# Swaps in a minibinder against a Chloroflexota NADH pyrophosphatase

A histidine sits in one loop of the target site, offering a ring that can both pack and hydrogen-bond. A proline and a phenylalanine follow it, while another stretch of the site runs from a proline-containing loop into a helix bearing an arginine. The target is an NADH pyrophosphatase from Chloroflexota, possibly a single domain of it, and the binder has 81 residues.

Target sequence: MGGAMEQVQYPRVAVGAAVVRDGRVLFVRQTYHPFAGQWVVPAGLAEPGETVDETIRRELREETGIEVEVVGLIGLTSIAAPPPAHVFIIFLCRAATEEEPVADGVENAAAAYFSLEELAALEEPVEPQSLRIAVRVLRGDYQVLPPSDLQSGTIFTEMKAWM

Starting binder: MSELLRRGLEVLQEIREQGFDELAFYFGRFLAIADDDRIELKAAFKATASIVESQIRSTGNEEDIRFLRGILEKLKELERQ

The predicted pose of the binder on its target:
């Protein structure tokens, strides 16, 4: 049984984005445990058959209706214990269009862009990792690993790198 | 270590001792992310308070509710520091 029944034995890969527009970062307000009622950056689990940039494009479309340009990788966090283990990959993105975000109405009750000042004024809680990401991005306190043209020959049909 | 972080860790320990492991996991993570920064510590207390409020609404155990209300009061006080 080397299939789906064994997935919990591996670290989960989650992908999130700081989507920047006009000095603001995109947030969604979750409806479900554990961060129900809290503002978070859009994120989701990587699925088989997609690269992590495809994951975040899909999640942003599903959660907010926004199309993005993936600018590059700005960080990751790794939690080995206690279980479940996770790797959370963080992309910097820009909105590809000027359309306003629309929450999906199921997993998210709201979607909005916030500046640092607006985040500080929110009455609802902001999830701390998302807050840290937004603060660093809006202050320019990050480095970007851009998409790379790394070639590995023809042995991989779907390979993408940021370096 | 700041006094604010020290007090937060004391609350975390109380949560662990009462067996609220999931709550302790999230609060501990929030405190680690805050990295002893005052503004981020207050965000951690506020985010944790929100989780506690949700648990109070969903539990039927009176002893647990009483404990969680005590924790909530402490978190709200720390948030105000």
């Amino acid at each position: 049984m080397g299939g789906a029944m064994e997935q919990v034995q591996y670290p989960r890969v989650a992908v999130g984005a700081a989507v920047v527009r006009d000095g603001r970062v995109l947030f969604v307000r979750q409806t479900y445990h554990p961060f129900a009622g809290q503002w978070v950056v859009p994120a989701g689990l990587a699925e088989p058959g997609e690269t992590v940039d495809e994951t975040i494009r899909r999640e942003l479309r599903e959660e907010t209706g926004i199309e993005v340009e993936v600018v590059g990788l700005i960080g990751l966090t790794s939690i080995a214990a206690p279980p479940p283990a996770h790797v959370f990959i963080i992309f910097l993105c820009r909105a590809a269009t000027e359309e306003e975000p629309v929450a999906d109405g199921v997993e998210n009750a709201a979607a909005a862009y916030f500046s640092l000042e607006e985040l500080a004024a929110l009455e609802e809680p902001v999830e701390p990792q998302s807050l840290r990401i937004a603060v660093r991005v809006l202050r320019g306190d990050y480095q970007v690993l851009p998409p790379s043209d790394l070639q590995s020959g023809t042995i991989f049909t779907e390979m993408k790198a940021w370096m | 270590m700041s006094e604010l972080l020290r007090r937060g860790l004391e609350v975390l320990q109380e949560i662990r001792e009462q067996g609220f492991d999931e709550l302790a996991f999230y609060f501990g993570r929030f405190l680690a992310i805050a990295d002893d920064d005052r503004i981020e510590l207050k965000a951690a207390f506020k985010a944790t308070a929100s989780i506690v409020e949700s648990q109070i609404r969903s539990t039927g155990n009176e002893e647990d509710i009483r404990f969680l209300r005590g924790i909530l009061e402490k978190l709200k006080e720390l948030e105000r520091q």

Every structure and outcome here is a computed prediction, with no laboratory measurement behind it.

The binder meets the target with helices 2 and 3. Each trial makes swaps in the parent sequence, meaning the best binder so far.

## The face around target Phe35 and Pro128

Trial 1. Set against the parent sequence, F30M+A47V is predicted to be far worse. In the parent, binder Phe30 rests against target Phe35, Glu127 and Pro128, while binder Ala47 touches that same proline and hydrogen-bonds through its backbone to target Gln38. The variant has no reliable docked structure. Losing the flat ring or adding a branched side chain could each disturb this shared patch.

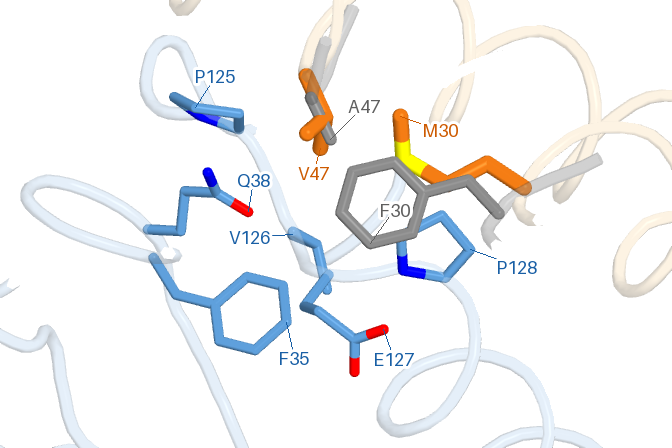
A47V and F30M near target Phe35, Gln38 and Pro125 to Pro128, with old side chains gray, new ones orange and target residues blue. Dashes in these pictures mark polar contacts in a single prediction; the description keeps to bonds found in a majority of the models.

Trial 2. According to the structural model, F25L+A47L sharply decreases binding. Binder Phe25 normally lies against target Pro82, a favorable pairing of rings that leucine cannot reproduce. Leucine also changes the shape presented by binder position 47. The complex cannot be placed with confidence, and neither swap can be singled out.

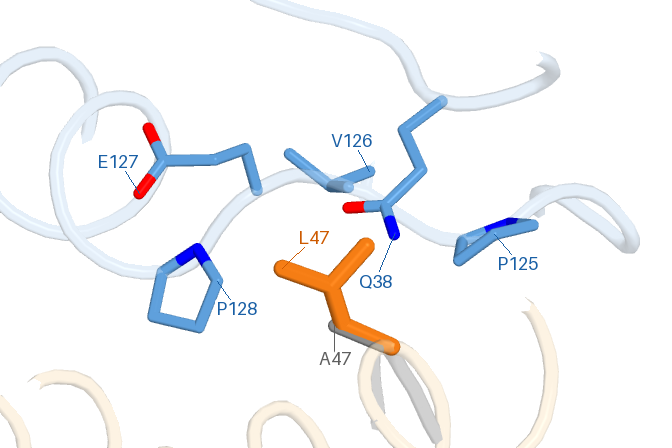
A47L overlaid on the parent's pose, near target Gln38 and Pro125 to Pro128.

Trial 3. With E22T+F30L, predicted binding gets much worse. Binder Glu22 hydrogen-bonds to target His33 in the parent, and threonine may be too short to do so. Leucine keeps binder position 30 hydrophobic but removes its aromatic face. No dependable pose emerges to test either explanation.

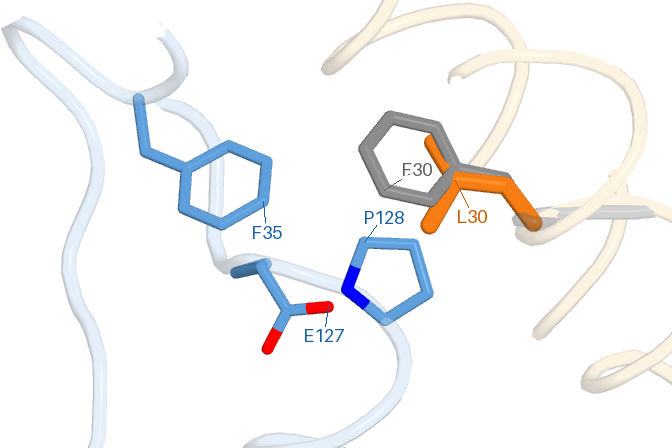
F30L overlaid on the parent's pose, beside target Phe35, Glu127 and Pro128.

Trial 4. Computed affinity after E40Y+A47F stands about level with that of the parent sequence, which is kept. Binder Tyr40 gives up the glutamate's salt bridge to target Arg132 and packs against Leu131 and Arg132. Binder Phe47 loses the backbone hydrogen bond but spreads over target Phe35, Gln38 and Pro125 to Pro128.

Elsewhere, binder Ala34 and Ser50 gain hydrogen bonds to target Arg132 and Gln38, respectively, while binder Glu22 loses its bond to target His33. Gains and losses appear to cancel. Position 47 can evidently hold a large residue in this setting.

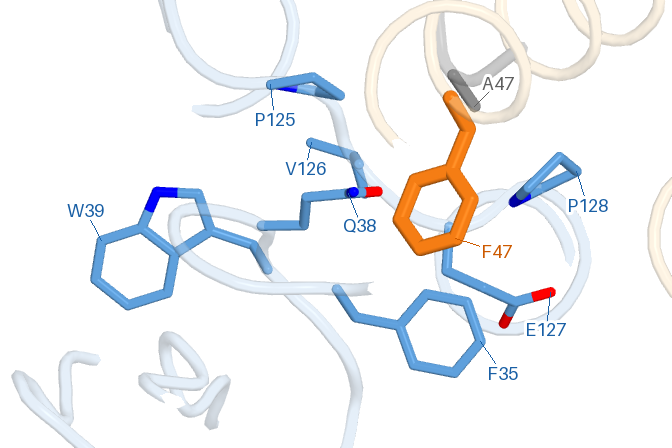
A47F among target Phe35, Gln38, Trp39 and Pro125 to Pro128.

Trial 5. The binder bearing R29Y+F30L is expected to engage the target far less tightly than the parent sequence does. Binder Arg29 originally leans on target Ile79, and the variant's docking is too uncertain to show what tyrosine does there. F30L has now fared badly with different partners, which casts suspicion on losing Phe30.

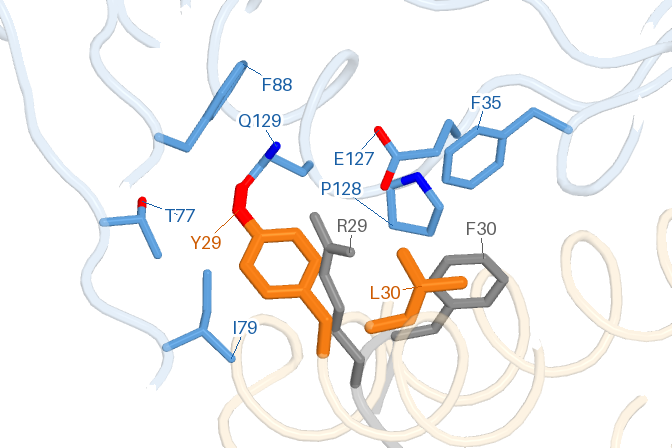
R29Y and F30L near target Phe35, Thr77, Ile79, Phe88 and Glu127 to Gln129.

Trial 6. F30E+A44G gives a large loss of predicted affinity, with no trustworthy pose. Glutamate replaces the binder's ring with a negative charge near target Glu127, a plausible source of repulsion. Binder Ala44 only grazes target Pro128, but glycine could loosen helix 3.

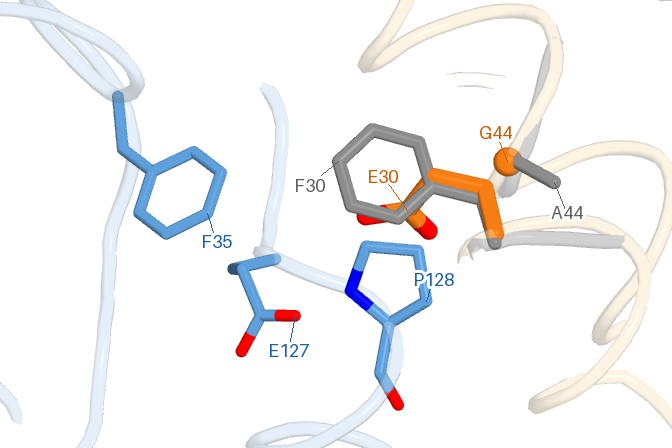
F30E and A44G overlaid on the parent's pose, near target Phe35, Glu127 and Pro128.

## Around the target's Pro125 loop and Arg132 helix

Trial 7. Compared with the parent sequence, I33Y+A47W is computed to be far worse. Binder Ile33 packs against target Gln129, and its backbone hydrogen-bonds to target Arg132. Large rings at binder positions 33 and 47 might crowd this helix, although the tolerated Phe47 argues against bulk alone. The variant settles into no convincing arrangement.

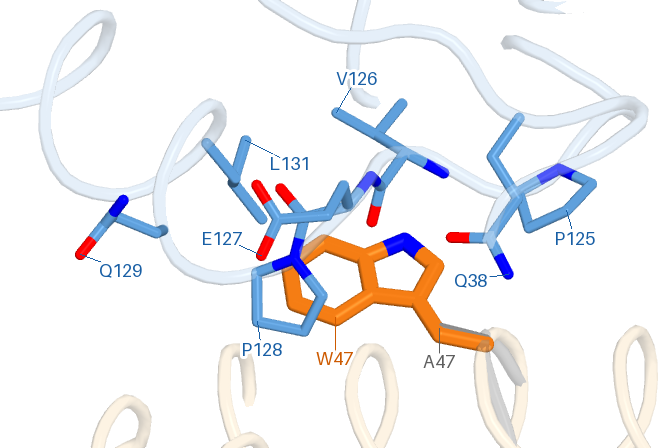
A47W overlaid on the parent's pose, near target Gln38, Pro125 to Gln129 and Leu131.

Trial 8. In the model, I33K+K46L greatly weakens binding and leaves the docking unresolved. Binder Lys46 lies along target Pro125 and hydrogen-bonds to the backbone of target Leu122 and Glu123. Leucine cannot make those side-chain bonds, and a lysine at binder position 33 may sit poorly near the positive charge of target Arg132.

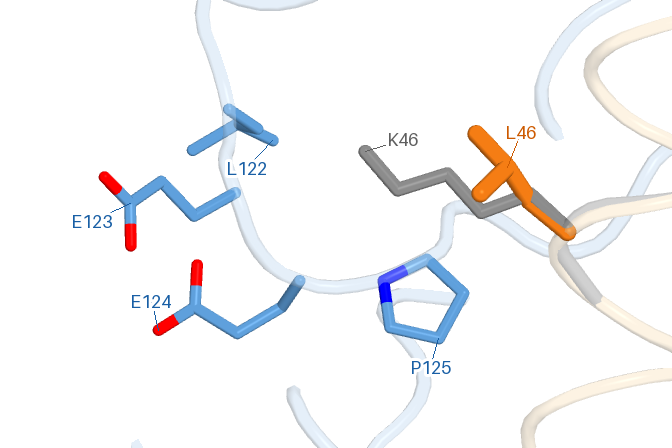
K46L overlaid on the parent's pose, beside target Leu122 to Pro125.

## The borders of the central patch

Trial 9. For I51T+E79R, modelled binding gets much worse, and no reliable pose is found. Binder Ile51 only brushes target Pro34 and Gln38, while binder Glu79, on helix 4, has no persistent contact with the target. These contacts do not explain the drop.

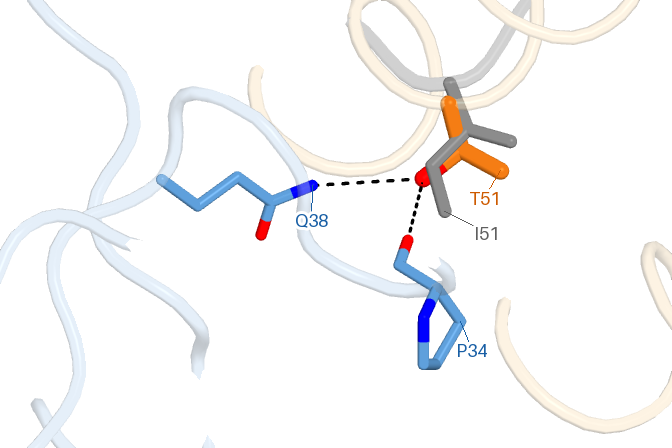
I51T next to target Pro34 and Gln38.

Trial 10. Predicted affinity after I33D+A47N falls far below that of the parent sequence. Both swaps put polar groups where nonpolar binder side chains meet target Gln129 and Pro128. Aspartate and asparagine also favor helices less than the residues they replace. With the pose uncertain, both explanations remain inferences.

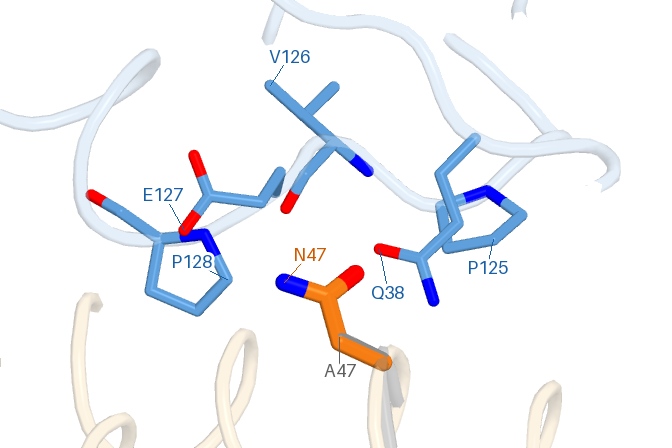
A47N overlaid on the parent's pose, near target Gln38 and Pro125 to Pro128.

Trial 11. A binder carrying F25I+A34D is predicted to hold the target far more loosely than the parent sequence does. Binder Ala34 makes only glancing contact with target Arg132, and no credible pose shows aspartate pairing with it. As in trial 2, the binder loses the ring facing target Pro82, suggesting that an aliphatic residue is a poor substitute.

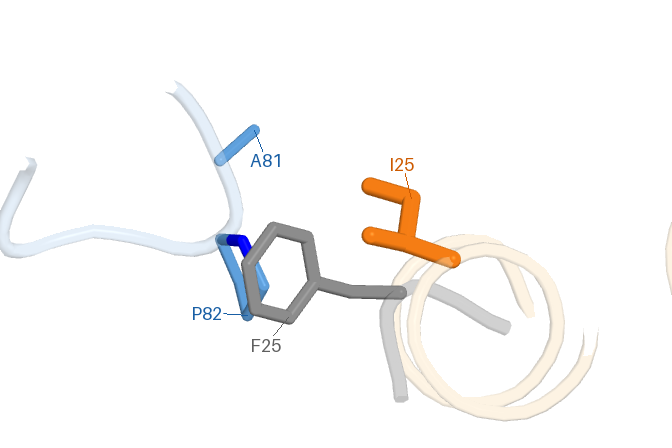
F25I near target Ala81 and Pro82.

Trial 12. R29F+L72A yields a gain in predicted affinity and becomes the parent sequence. Where binder Arg29 touched only target Ile79, Phe29 covers Thr77, Ile79 and Gln129. Binder Phe25 also picks up target Pro84. An uncharged ring plausibly suits this strand surface better than arginine does. Binder position 72 has no lasting target contact before or after, though an indirect contribution cannot be excluded.

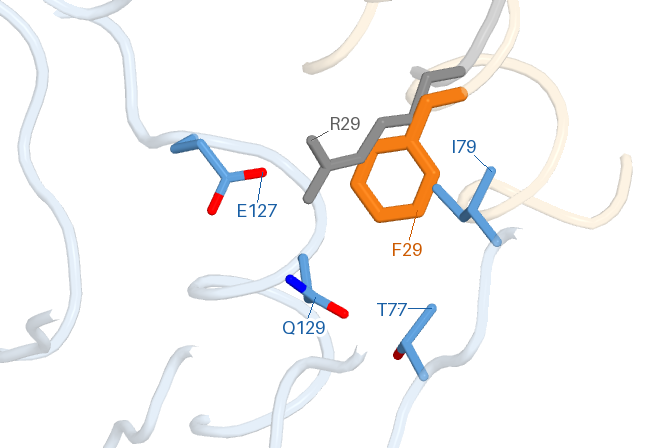
R29F near target Thr77, Ile79, Glu127 and Gln129.

## The target's His33 loop and the opposite rim

Trial 13. Against the new parent sequence, I51T+S58R is predicted to be better, and both swaps are carried forward. Binder Ile51, which by now packs against target Phe35, gives way to a threonine that touches target Pro34 and hydrogen-bonds to its backbone and to Gln38. Binder Arg58 reaches target His33, where serine made no stable contact.

Binder Ser50 also gains a bond to the backbone of target Ala36 and packing against Gln38, and binder Ser54 bonds to target His33. Small hydroxyl side chains seem well matched to this loop. I51T also appeared in trial 9, so its partner swap or the parent background must matter.

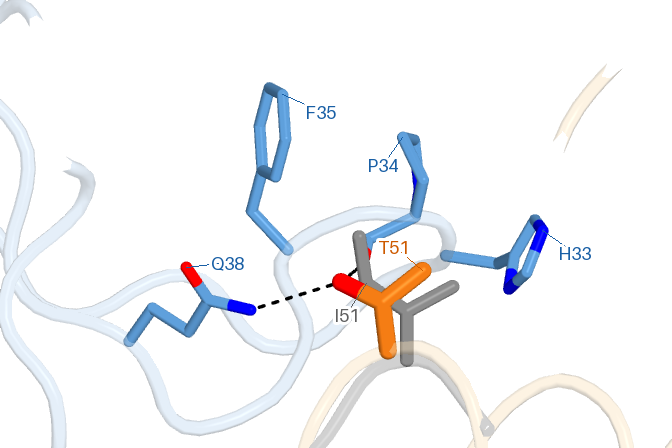
I51T beside target His33, Pro34, Phe35 and Gln38.

Trial 14. According to the model, D21E+E40M increases binding, and the pair joins the parent sequence. Binder Met40 trades the salt bridge with target Arg132 for packing against Pro128, Leu131 and Arg132. Binder Ala34 gains a backbone hydrogen bond to that arginine. A flexible hydrophobic chain may serve this patch better than an exposed charge pair. Binder position 21 stays out of steady contact, but its share is not isolated.

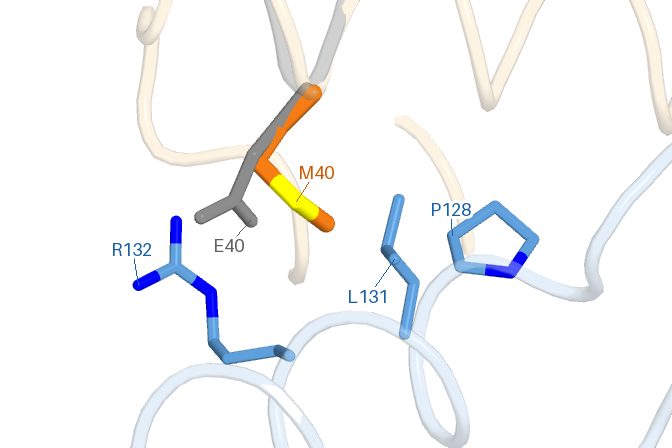
E40M near target Pro128, Leu131 and Arg132.

Trial 15. With E22D+A43L, expected binding gets far worse, and the complex has no dependable pose. Aspartate keeps the charge of binder Glu22 but may not reach target His33. Binder Ala43 just skims target Val126, Pro128 and Leu131, and there may be too little room for leucine.

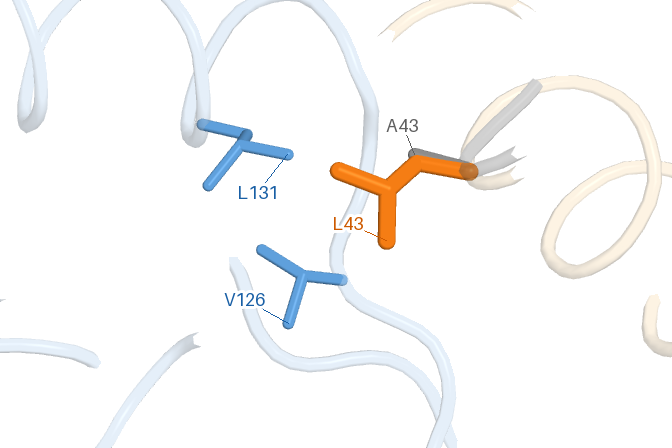
A43L overlaid on the parent's pose, near target Val126 and Leu131.

Trial 16. Modelled affinity after I33Q+S54T stands below that of the parent sequence. Binder Gln33 keeps the contacts with target Pro128 and Gln129 and the backbone bond to Arg132, but no longer packs against the arginine. Binder Thr54 likewise keeps its hydrogen bond to target His33 and loses the packing. Binder Phe29 also leaves target Thr77. A looser fit probably costs binding even though these hydrogen bonds survive.

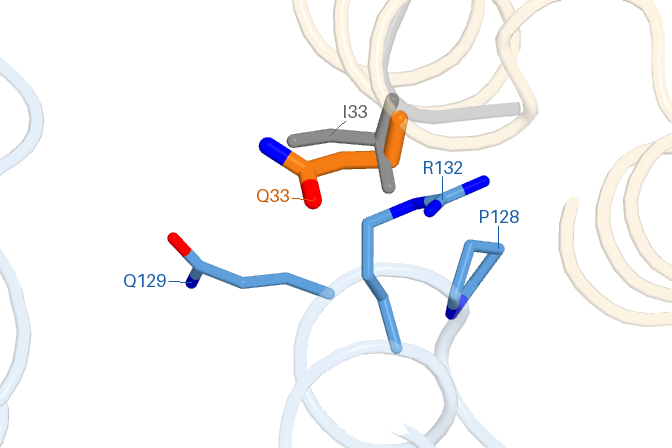
I33Q beside target Pro128, Gln129 and Arg132.

Trial 17. The binder bearing E22Y+D35L is predicted to engage the target less tightly than the parent sequence does. Binder Tyr22 loses the glutamate's hydrogen bond to target His33 and finds no stable replacement contact. Binder loop position 35 only brushes target Arg132 with either side chain. Binder Gln55 gains a bond to target His33, apparently too little to compensate.

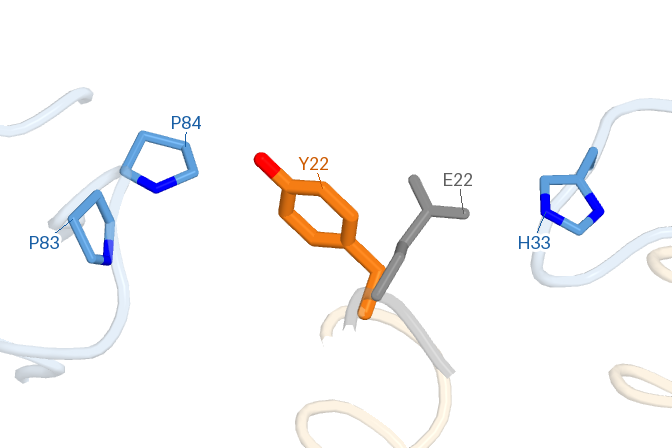
E22Y near target His33, Pro83 and Pro84.

Trial 18. T51W+R58Q brings a loss of predicted affinity. Binder Trp51 packs against target His33 and Pro34 and still bonds to the Pro34 backbone, but the bond to target Gln38 disappears. Binder Gln58 no longer holds target His33, although binder Glu22 now packs against it. Binder Ser50 loses its Ala36 bond and Gln38 packing, and binder Phe25 leaves target Pro84. The bulky ring may displace the surrounding network, though the loss of arginine could also contribute.

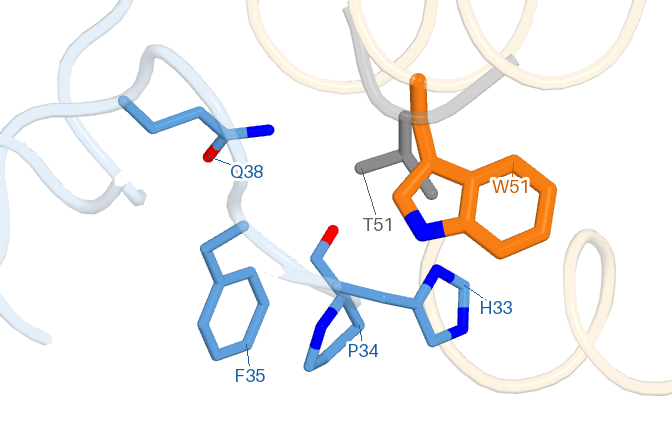
T51W among target His33, Pro34, Phe35 and Gln38.

## The assembled interface

The best design comes from trial 14 and carries D21E+R29F+E40M+I51T+S58R+L72A. It is predicted to bind far better than the starting binder, with a confidently modelled interface.

Final binder: MSELLRRGLEVLQEIREQGFEELAFYFGFFLAIADDDRIMLKAAFKATASTVESQIRRTGNEEDIRFLRGIAEKLKELERQ

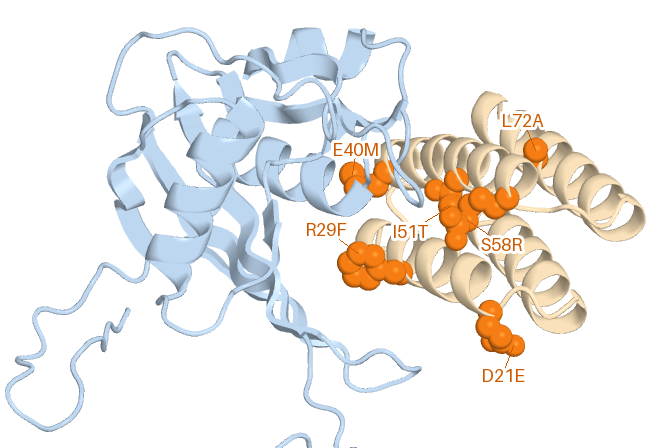
The whole final complex, with the target pale blue, the binder pale orange and side chains that differ from the start as orange spheres.

## What this target wants

The predictions favor an aromatic face on binder helix 2. Phe25 covers target Ile79, Pro82 to Pro84 and His86, and Tyr26 meets target Pro34 and Phe35. Phe29 lies over target Thr77, Ile79 and Gln129, and Phe30 sits against target Phe35, Glu127 and Pro128. Along the target's Pro128 to Arg132 helix, they favor hydrophobic Ile33 and Met40, with the backbone of binder residues 33 and 34 bonding to Arg132.

Around the target's His33 to Gln38 stretch, they favor polar binder residues: Glu22, the small hydroxyls of Ser50, Thr51 and Ser54, and Gln55 and Arg58 resting against His33. Binder Lys46 bonds to the backbone of target Glu123. Alanine suffices at binder position 47, with phenylalanine tolerated alongside Tyr40.

The predictions disfavor removing the rings at binder positions 25 and 30, making position 33 polar, replacing Glu22 or Lys46, and adding bulk at 43 or 51. Every swap was made alongside another, so these preferences are inferred from pairs, with the repeated losses at 25, 30 and 33 among the firmest evidence.